Minibinder mutations against a bacterial MaoC family dehydratase

Target sequence: MEGDGGGAAVGETYRRYWEDFHPGETLSYGEKRVTREEIVEFAREFDPQPFHLDDAAGAATHFGGLVASGWQSCGFAMRMLVDHVLRDSTSMGSPGVKSLRWLKPVRPGDTLHMHQTTLSTARHPHRRDIGFVNSRFEMLNQHDAVVLRMESGGMFLLRHPEAP

Starting binder sequence: GATRQELIDFVKLMLNLLPDEFDDFVAKRAGKDPETAQRGYDTVAEHMPDRDFAGFDYTLLTTDQLEDLVFVFEDF

A model of the two together, with the target as the first chain:
Amino acid sequence: MEGDGGGAAVGETYRRYWEDFHPGETLSYGEKRVTREEIVEFAREFDPQPFHLDDAAGAATHFGGLVASGWQSCGFAMRMLVDHVLRDSTSMGSPGVKSLRWLKPVRPGDTLHMHQTTLSTARHPHRRDIGFVNSRFEMLNQHDAVVLRMESGGMFLLRHPEAP
Amino acid sequence: GATRQELIDFVKLMLNLLPDEFDDFVAKRAGKDPETAQRGYDTVAEHMPDRDFAGFDYTLLTTDQLEDLVFVFEDF
């Protein structure tokens, strides 16, 4: 049963519950080096536009070279989010993405990291074990320029569902 | 029972997170309880006609109005 490992590794409880997210707090995490090979591999399968496949084709556009698909950039952000925040959390999914902006190109050789700011939190009024966290996610490159900005909500279990 | 602040926080969060989907949620929930769904819709139409959900002072809503809006988003 693939779900049997959903409890704590090494006998531990989950690292993050709804109560562990605090409005105004910014988390910084992740380090993703972007390779040319992965850009082309993703593009071949999911977004085979010429400027995502070939340097010369990219050079002929306003991009000036090979650039990653915006959708792949979402994948980079999501993987860092999973690895540093969600994997050991009580995440139950998301009601959606409120906004998504691709602000700068992502190129081979870039090193990316994340800033995650909790914007607001709310407990479900009737489902006493569930709460919502609305966050702003920013992915930044090696120059600390924001390349992707997203606002999205998430659902988490409460550590203490019976507290008032 | 949910506190009034819990109702406010949830309603504010959901309206700000899913502002363009409010009408869809109302329509879906009207299938289960049309009168409550309609009261939720009317509350937004009366108090937030410009749908500035971020700028609205949710303390202006009664607890009953908040509960109607919780119903709209209950299954989110």

The site on the dehydratase combines strand residues (K98, S120 to R123, F132, N134, S152, G153, M155) with loop residues (P95 to V97, H124 to R128). The 76-residue binder meets it with helix 1, helix 4 and the C-terminal tail. Below, residues numbered up to 76 are the binder's, and higher numbers are the target's.

All structures and binding outcomes here are computed predictions, and none comes from an assay. Each round mutates the parent, meaning the best design so far, and is compared with it.

Round 1 makes L60K, at a binder loop position with no lasting hold on the target. Its predicted affinity comes out about even with the parent's. The lysine also stays off the target, which probably explains why a charge is tolerated in place of the leucine. The starting design remains the parent.

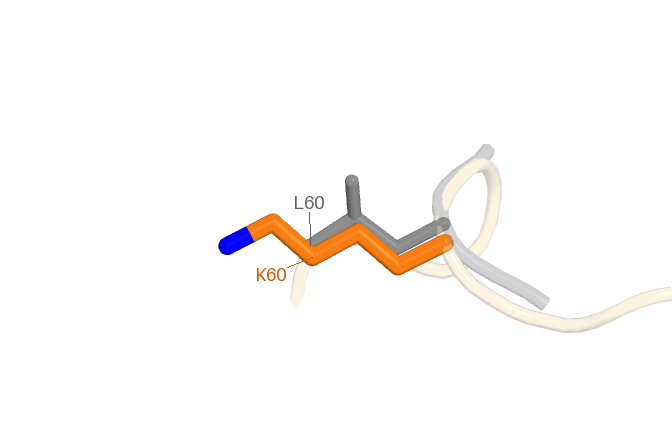
L60K, with no target residue near enough to draw; close-ups show the old side chain in gray, the new one in orange and target residues in blue. In every panel, a dashed line is a polar contact in that particular model; the text goes by what most predictions agree on, which may be fewer bonds.

Round 2 combines E6W, L13E and L18I. In helix 1, E6 forms salt bridges with the target's R123 and R128, and L13 packs against T121, A122, F132 and N134. L18, in a loop, makes no consistent contact. The variant is predicted to be a much weaker binder and is dropped. It has no reliable docked position, so new contacts cannot be read. Removing the arginines' acidic partner and putting a charge on a largely nonpolar patch are both plausible causes.

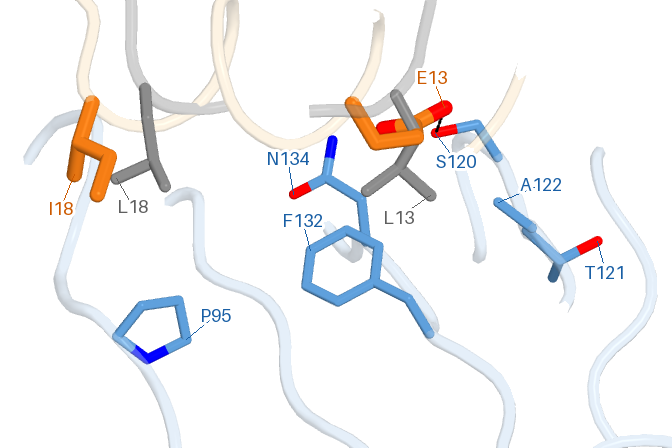
L13E and L18I, with target residues P95, S120, T121, A122, F132 and N134.

Round 3 makes L17F, T36Q and L60K. L17 in helix 1 rests on the target's P95 and G153, while T36 in helix 3 and L60 are not part of the interface. Predicted binding improves, and all three mutations enter the parent. F17 keeps both contacts and adds K98, N134 and S152, while Q36 and K60 remain off the target. Elsewhere, E6 gains packing on R123 and V70 on H126, and L13 loses N134. The broad ring covering more surface is the likeliest reason, though L17F is not tested alone.

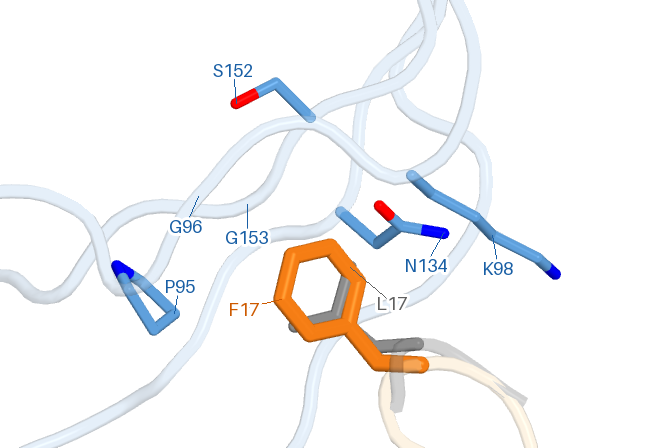
L17F, with target residues P95, G96, K98, N134, S152 and G153.

Round 4 makes L13R, replacing the leucine that lies against the target's T121, A122 and F132. Modelled affinity is far lower, and the parent is kept. R13 touches S120, A122 and F132. The binder's F10 and M14 gain M155 and F17 gains a backbone hydrogen bond to K98, but E6 loses R123 and D9 loses A122. A long, charged side chain probably fits this patch poorly and shifts helix 1.

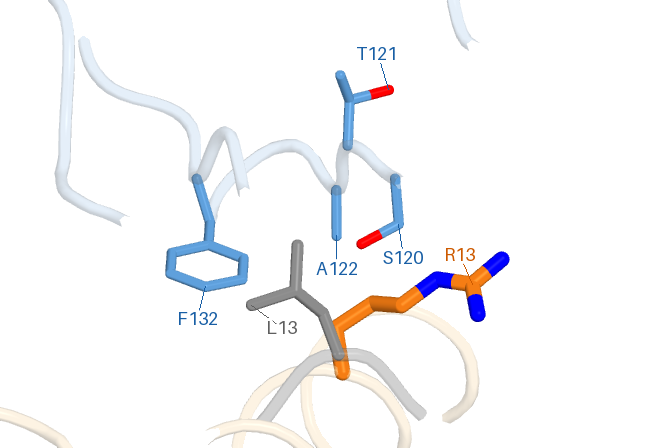
L13R, with target residues S120, T121, A122 and F132.

Round 5 combines F17L, E74P and F76L. F17 covers the target's P95, K98, N134, S152 and G153. In the tail, E74 makes a backbone hydrogen bond to H124 and both hydrogen-bonds to and packs on H126, while F76 lies on P95 and F132. The predicted verdict is a loss, so none is kept. L17 gives up K98 and N134, P74 lets go of the target, and V70 loses H126. L76 keeps F132 but trades P95 for H124, R127 and I130. Any of these could contribute.

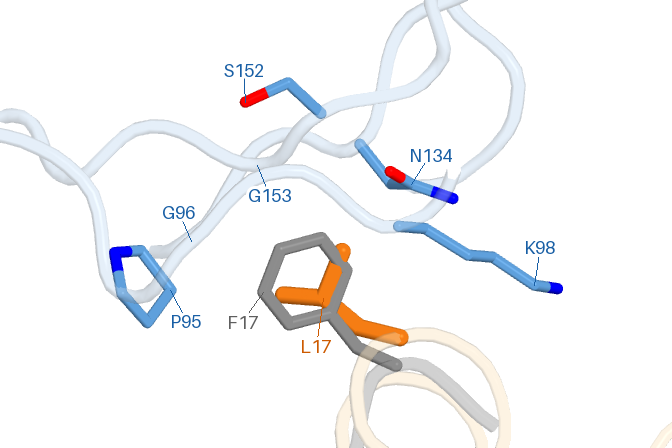
F17L, with target residues P95, G96, K98, N134, S152 and G153.

Round 6 makes E74K alone, reversing the charge of the residue that holds the target's H124 and H126. Its computed affinity comes out behind the parent's, and E74 stays. K74 finds no stable partner, and the binder's E67 also loses its hydrogen bond to H126. Glutamate can accept a hydrogen bond from histidine and suits a loop bearing R127 and R128, so it probably secures the tail in a way that lysine and proline cannot.

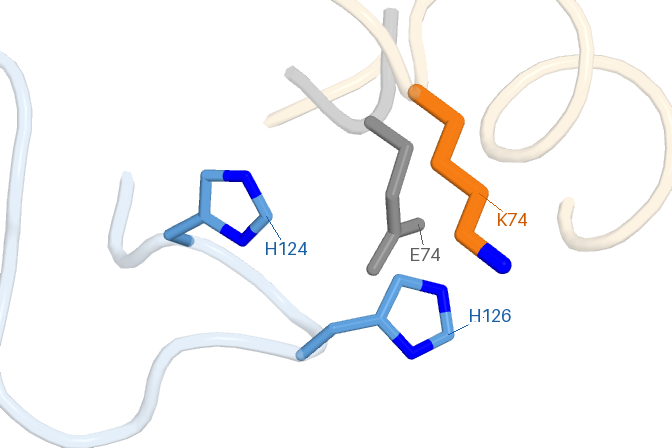
E74K, with target residues H124 and H126.

Round 7 pairs G1K with E6F. The N-terminal G1 only grazes the target's R128, whereas E6 packs on R123 and forms salt bridges with both arginines. The variant is expected to bind much more weakly and is set aside. K1 makes no lasting contact. F6 packs on R123 and P125 but cannot form salt bridges, and E74 loses its backbone bond to H124 and its packing on H126. The missing charge pairs are the likely cause, although a lysine near R128 may add repulsion.

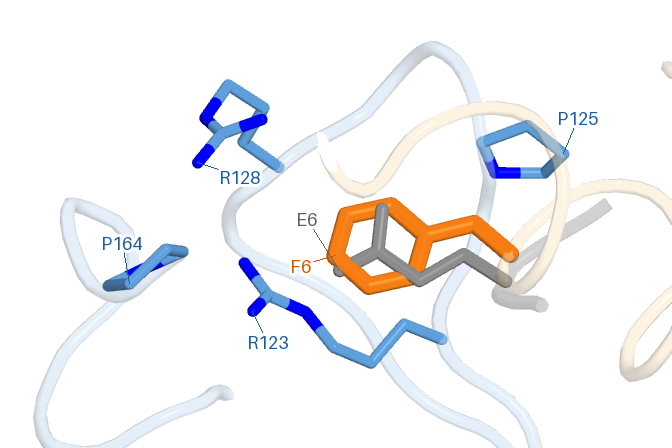
E6F, with target residues R123, P125, R128 and P164.

Round 8 pairs N16H with E74K. N16 in helix 1 makes a backbone hydrogen bond to the target's K98, and E74 holds H124 and H126. Predicted binding is worse than the parent's, and neither mutation is kept. H16 retains the backbone bond, packs on K98 and adds a hydrogen bond to E151. K74 only brushes the histidines, E67 again loses H126, and E6 loses packing on R123. E74K alone is already a predicted loss, so the histidine fails to rescue it, but its own effect is unclear.

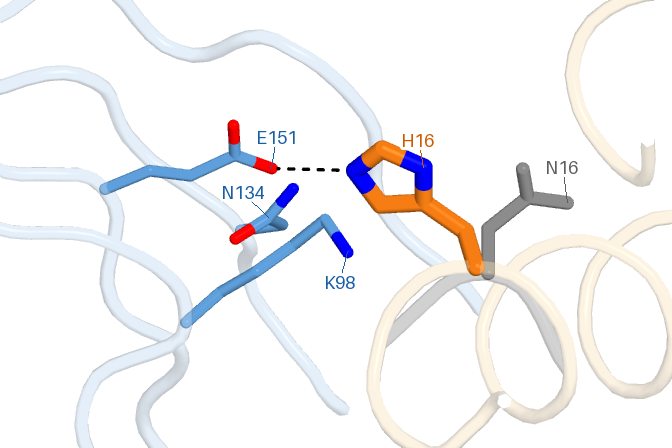
N16H, with target residues K98, N134 and E151.

Round 9 makes Q65H, at a helix 4 position that does not engage the target. Modelled affinity appears about the same, and the parent stands. H65 does not engage it either, as fits an exchange of polar residues outside the interface. E6 loses its packing on R123 at no evident cost.

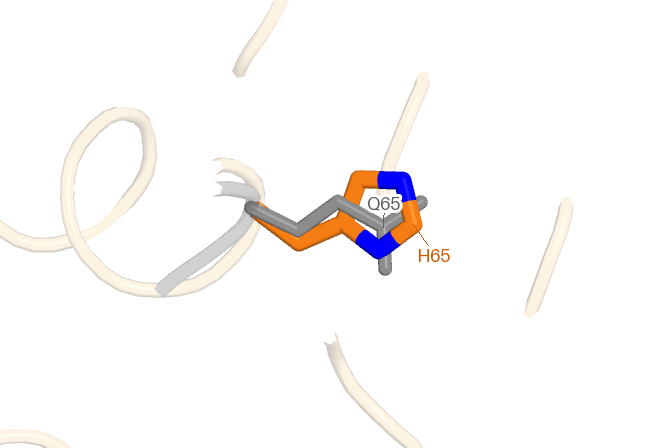
Q65H, with no target residue near enough to draw.

Round 10 makes F10Y, adding a hydroxyl to the helix 1 ring that sits against the target's H124, P125 and F132. The predicted verdict is neutral, so F10 stays. Y10 keeps those contacts and adds A122, while E6 loses packing on R123. The shared aromatic ring probably does the work, with room for the hydroxyl but no new hydrogen bond to reward it.

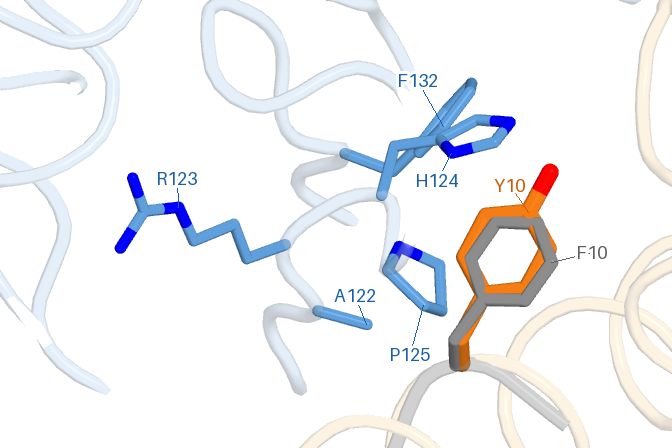
F10Y, with target residues A122, R123, H124, P125 and F132.

Round 11 pairs M14V with M48I. M14 in helix 1 touches the target's F132, and M48 lies in a loop outside the interface. The pair's predicted affinity comes out ahead, and both mutations join the parent. Neither V14 nor I48 makes consistent contact with the target, so the contacts do not explain the gain. Replacing flexible methionines with branched side chains might firm up the binder's own packing, but the two effects cannot be separated.

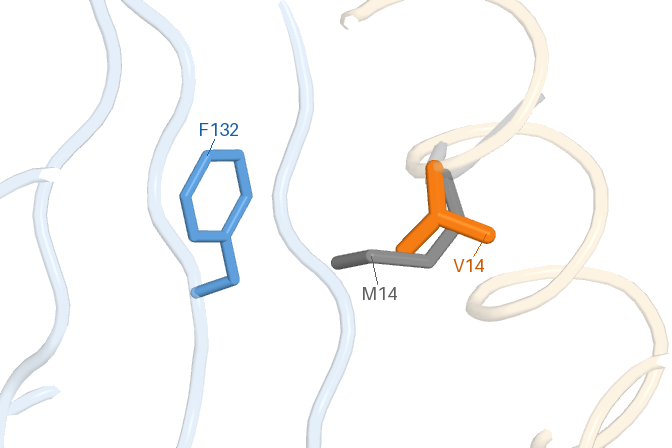
M14V, with target residue F132.

Round 12 makes E21A, at a helix 2 position with no regular target partner. The variant is predicted to be a stronger binder and becomes the parent. A21 has no partner either, but the binder's L18 now packs on P95 and F10 on A122, while D9 loses its packing on A122. The effect seems indirect: removing the charged side chain may let the neighboring loop settle closer to the target.

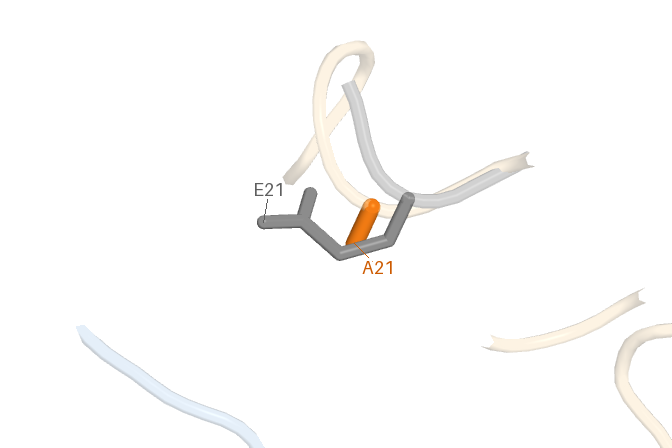
E21A, with no target residue near enough to draw.

Round 13 pairs L13P with D75Y. L13 now packs on the target's S120, T121, A122 and F132, and D75 in the tail just brushes R127. Computed binding is far worse, and the pair is discarded. P13 makes only glancing contact with its patch, and E6 loses both salt bridges. Y75 reaches M155, and F10, V14 and L18 gain contacts, without making up the difference. Proline lacks the amide hydrogen a helix needs, so distortion of helix 1 is a likely cause, though D75Y may contribute.

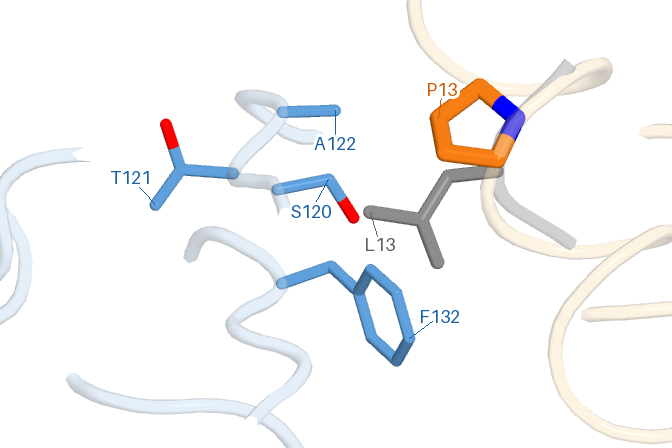
L13P, with target residues S120, T121, A122 and F132.

Round 14 combines A2G, E6G and D9L. A2 rests on the target's P125, E6 pairs with R123 and R128, and D9 only skims A122. Predicted affinity is far lower, and the parent is unchanged. G2 loses P125, G6 merely grazes it, and L9 gets no more from A122 than the aspartate does. As with tryptophan and phenylalanine at position 6, the salt bridges are the likely casualty that matters, and glycine may also loosen the helix.

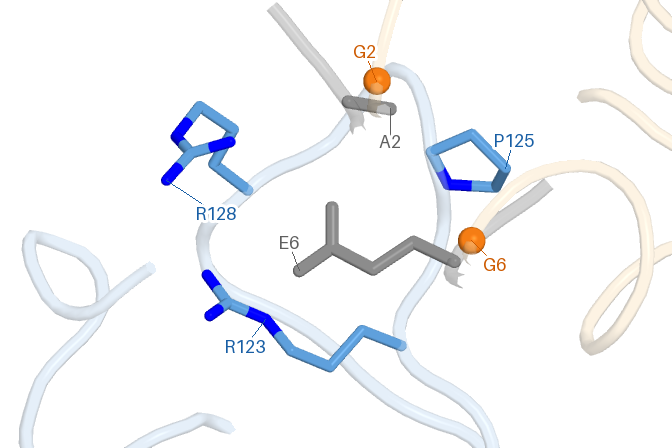
E6G and A2G, with target residues R123, P125 and R128.

Round 15 makes N16I, at the residue whose backbone hydrogen-bonds to the target's K98. The predicted verdict is a large loss, so N16 stays. I16 keeps that bond, while F10 trades A122 for F132 and F17 loses F132. These small shifts do not explain so large a drop. A branched, nonpolar side chain may suit the local backbone or the polar surroundings of K98 poorly.

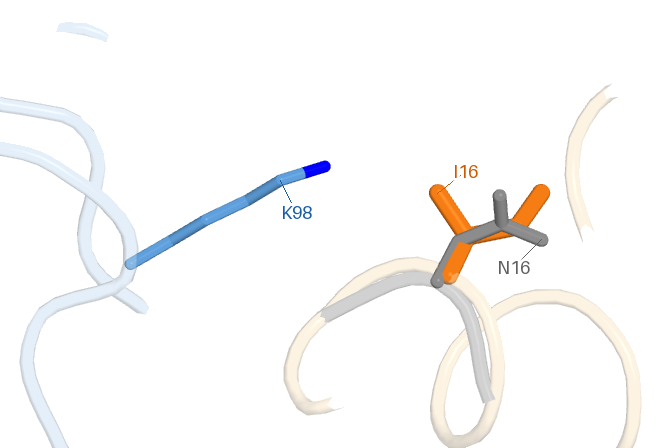
N16I, with target residue K98.

Round 16 combines F10M, L13E and D75G. F10 packs on the target's A122, H124 and P125, L13 covers S120 to A122 and F132, and D75 lightly touches R127. The variant's modelled affinity comes out far behind, and it is dropped. No dependable bound arrangement emerges. L13E is shared with round 2 and echoes the charge introduced by L13R, making it a likely culprit, but losing the ring at position 10 could matter too.

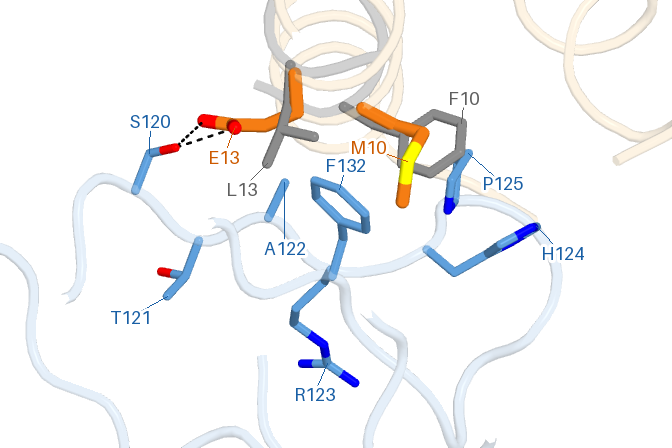
F10M and L13E, with target residues S120 to P125 and F132.

Round 17 combines E67H, V70K and F76Q. In helix 4, E67 hydrogen-bonds to the target's H126 and V70 packs on P125 and H126, while F76 lies against P95, F132 and M155. The variant is predicted to bind far more weakly and is not kept. Its placement on the target is too uncertain to give contacts. Removing an acid and making two nonpolar contacts polar probably undoes this side of the interface, though no single mutation can be blamed.

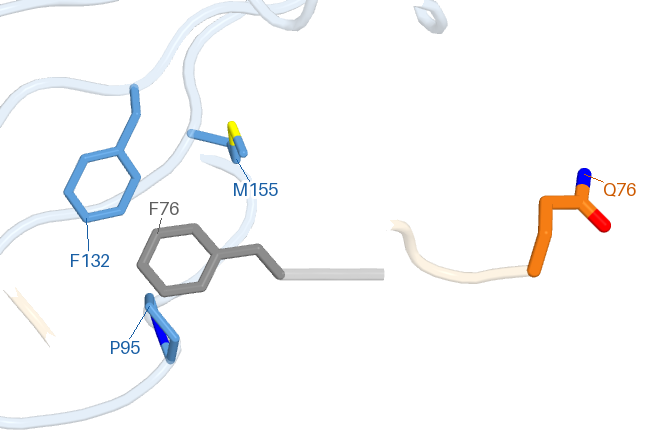
F76Q, with the variant laid onto the parent's pose beside target residues P95, F132 and M155.

The best design overall is the one from round 12, carrying M14V, L17F, E21A, T36Q, M48I and L60K. It is predicted to bind far better than the starting design, and its interface is modelled with confidence.

Final binder sequence: GATRQELIDFVKLVLNFLPDAFDDFVAKRAGKDPEQAQRGYDTVAEHIPDRDFAGFDYTKLTTDQLEDLVFVFEDF

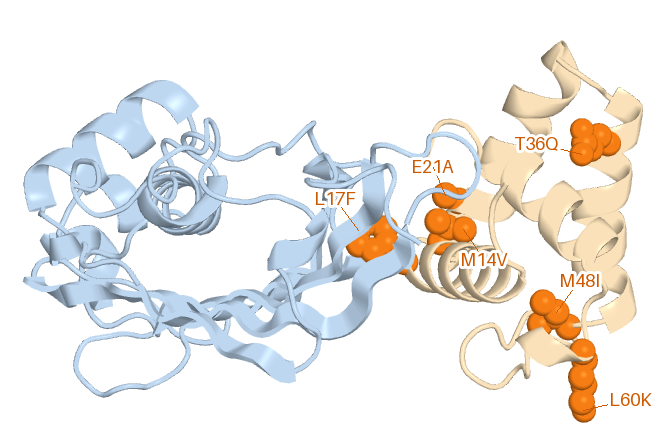
The final complex, with the target in pale blue, the binder in pale orange and side chains that differ from the start as orange spheres.

Against this target, the predictions favor a nonpolar face on helix 1: an aromatic ring, phenylalanine or tyrosine, at binder position 10 against the target's H124 and P125, leucine at 13 over S120 to A122 and F132, and phenylalanine at 17 spanning P95, K98, N134, S152 and G153. Around that face they favor glutamate at 6 for R123 and R128, asparagine at 16 beside K98, and glutamate at 74 for H124 and H126. E67, V70 and F76 are worth keeping to hold H126, P125 and the patch of P95, F132 and M155. The evidence for positions 6, 17, 67, 70 and 76 comes only from combined mutations.

Away from direct contact, the predictions favor alanine at 21 and the pairing of V14 with I48, and they tolerate the changes tried at 60 and 65. They argue against a charge or proline at 13, isoleucine at 16, lysine at 74, and losing the acid at 6.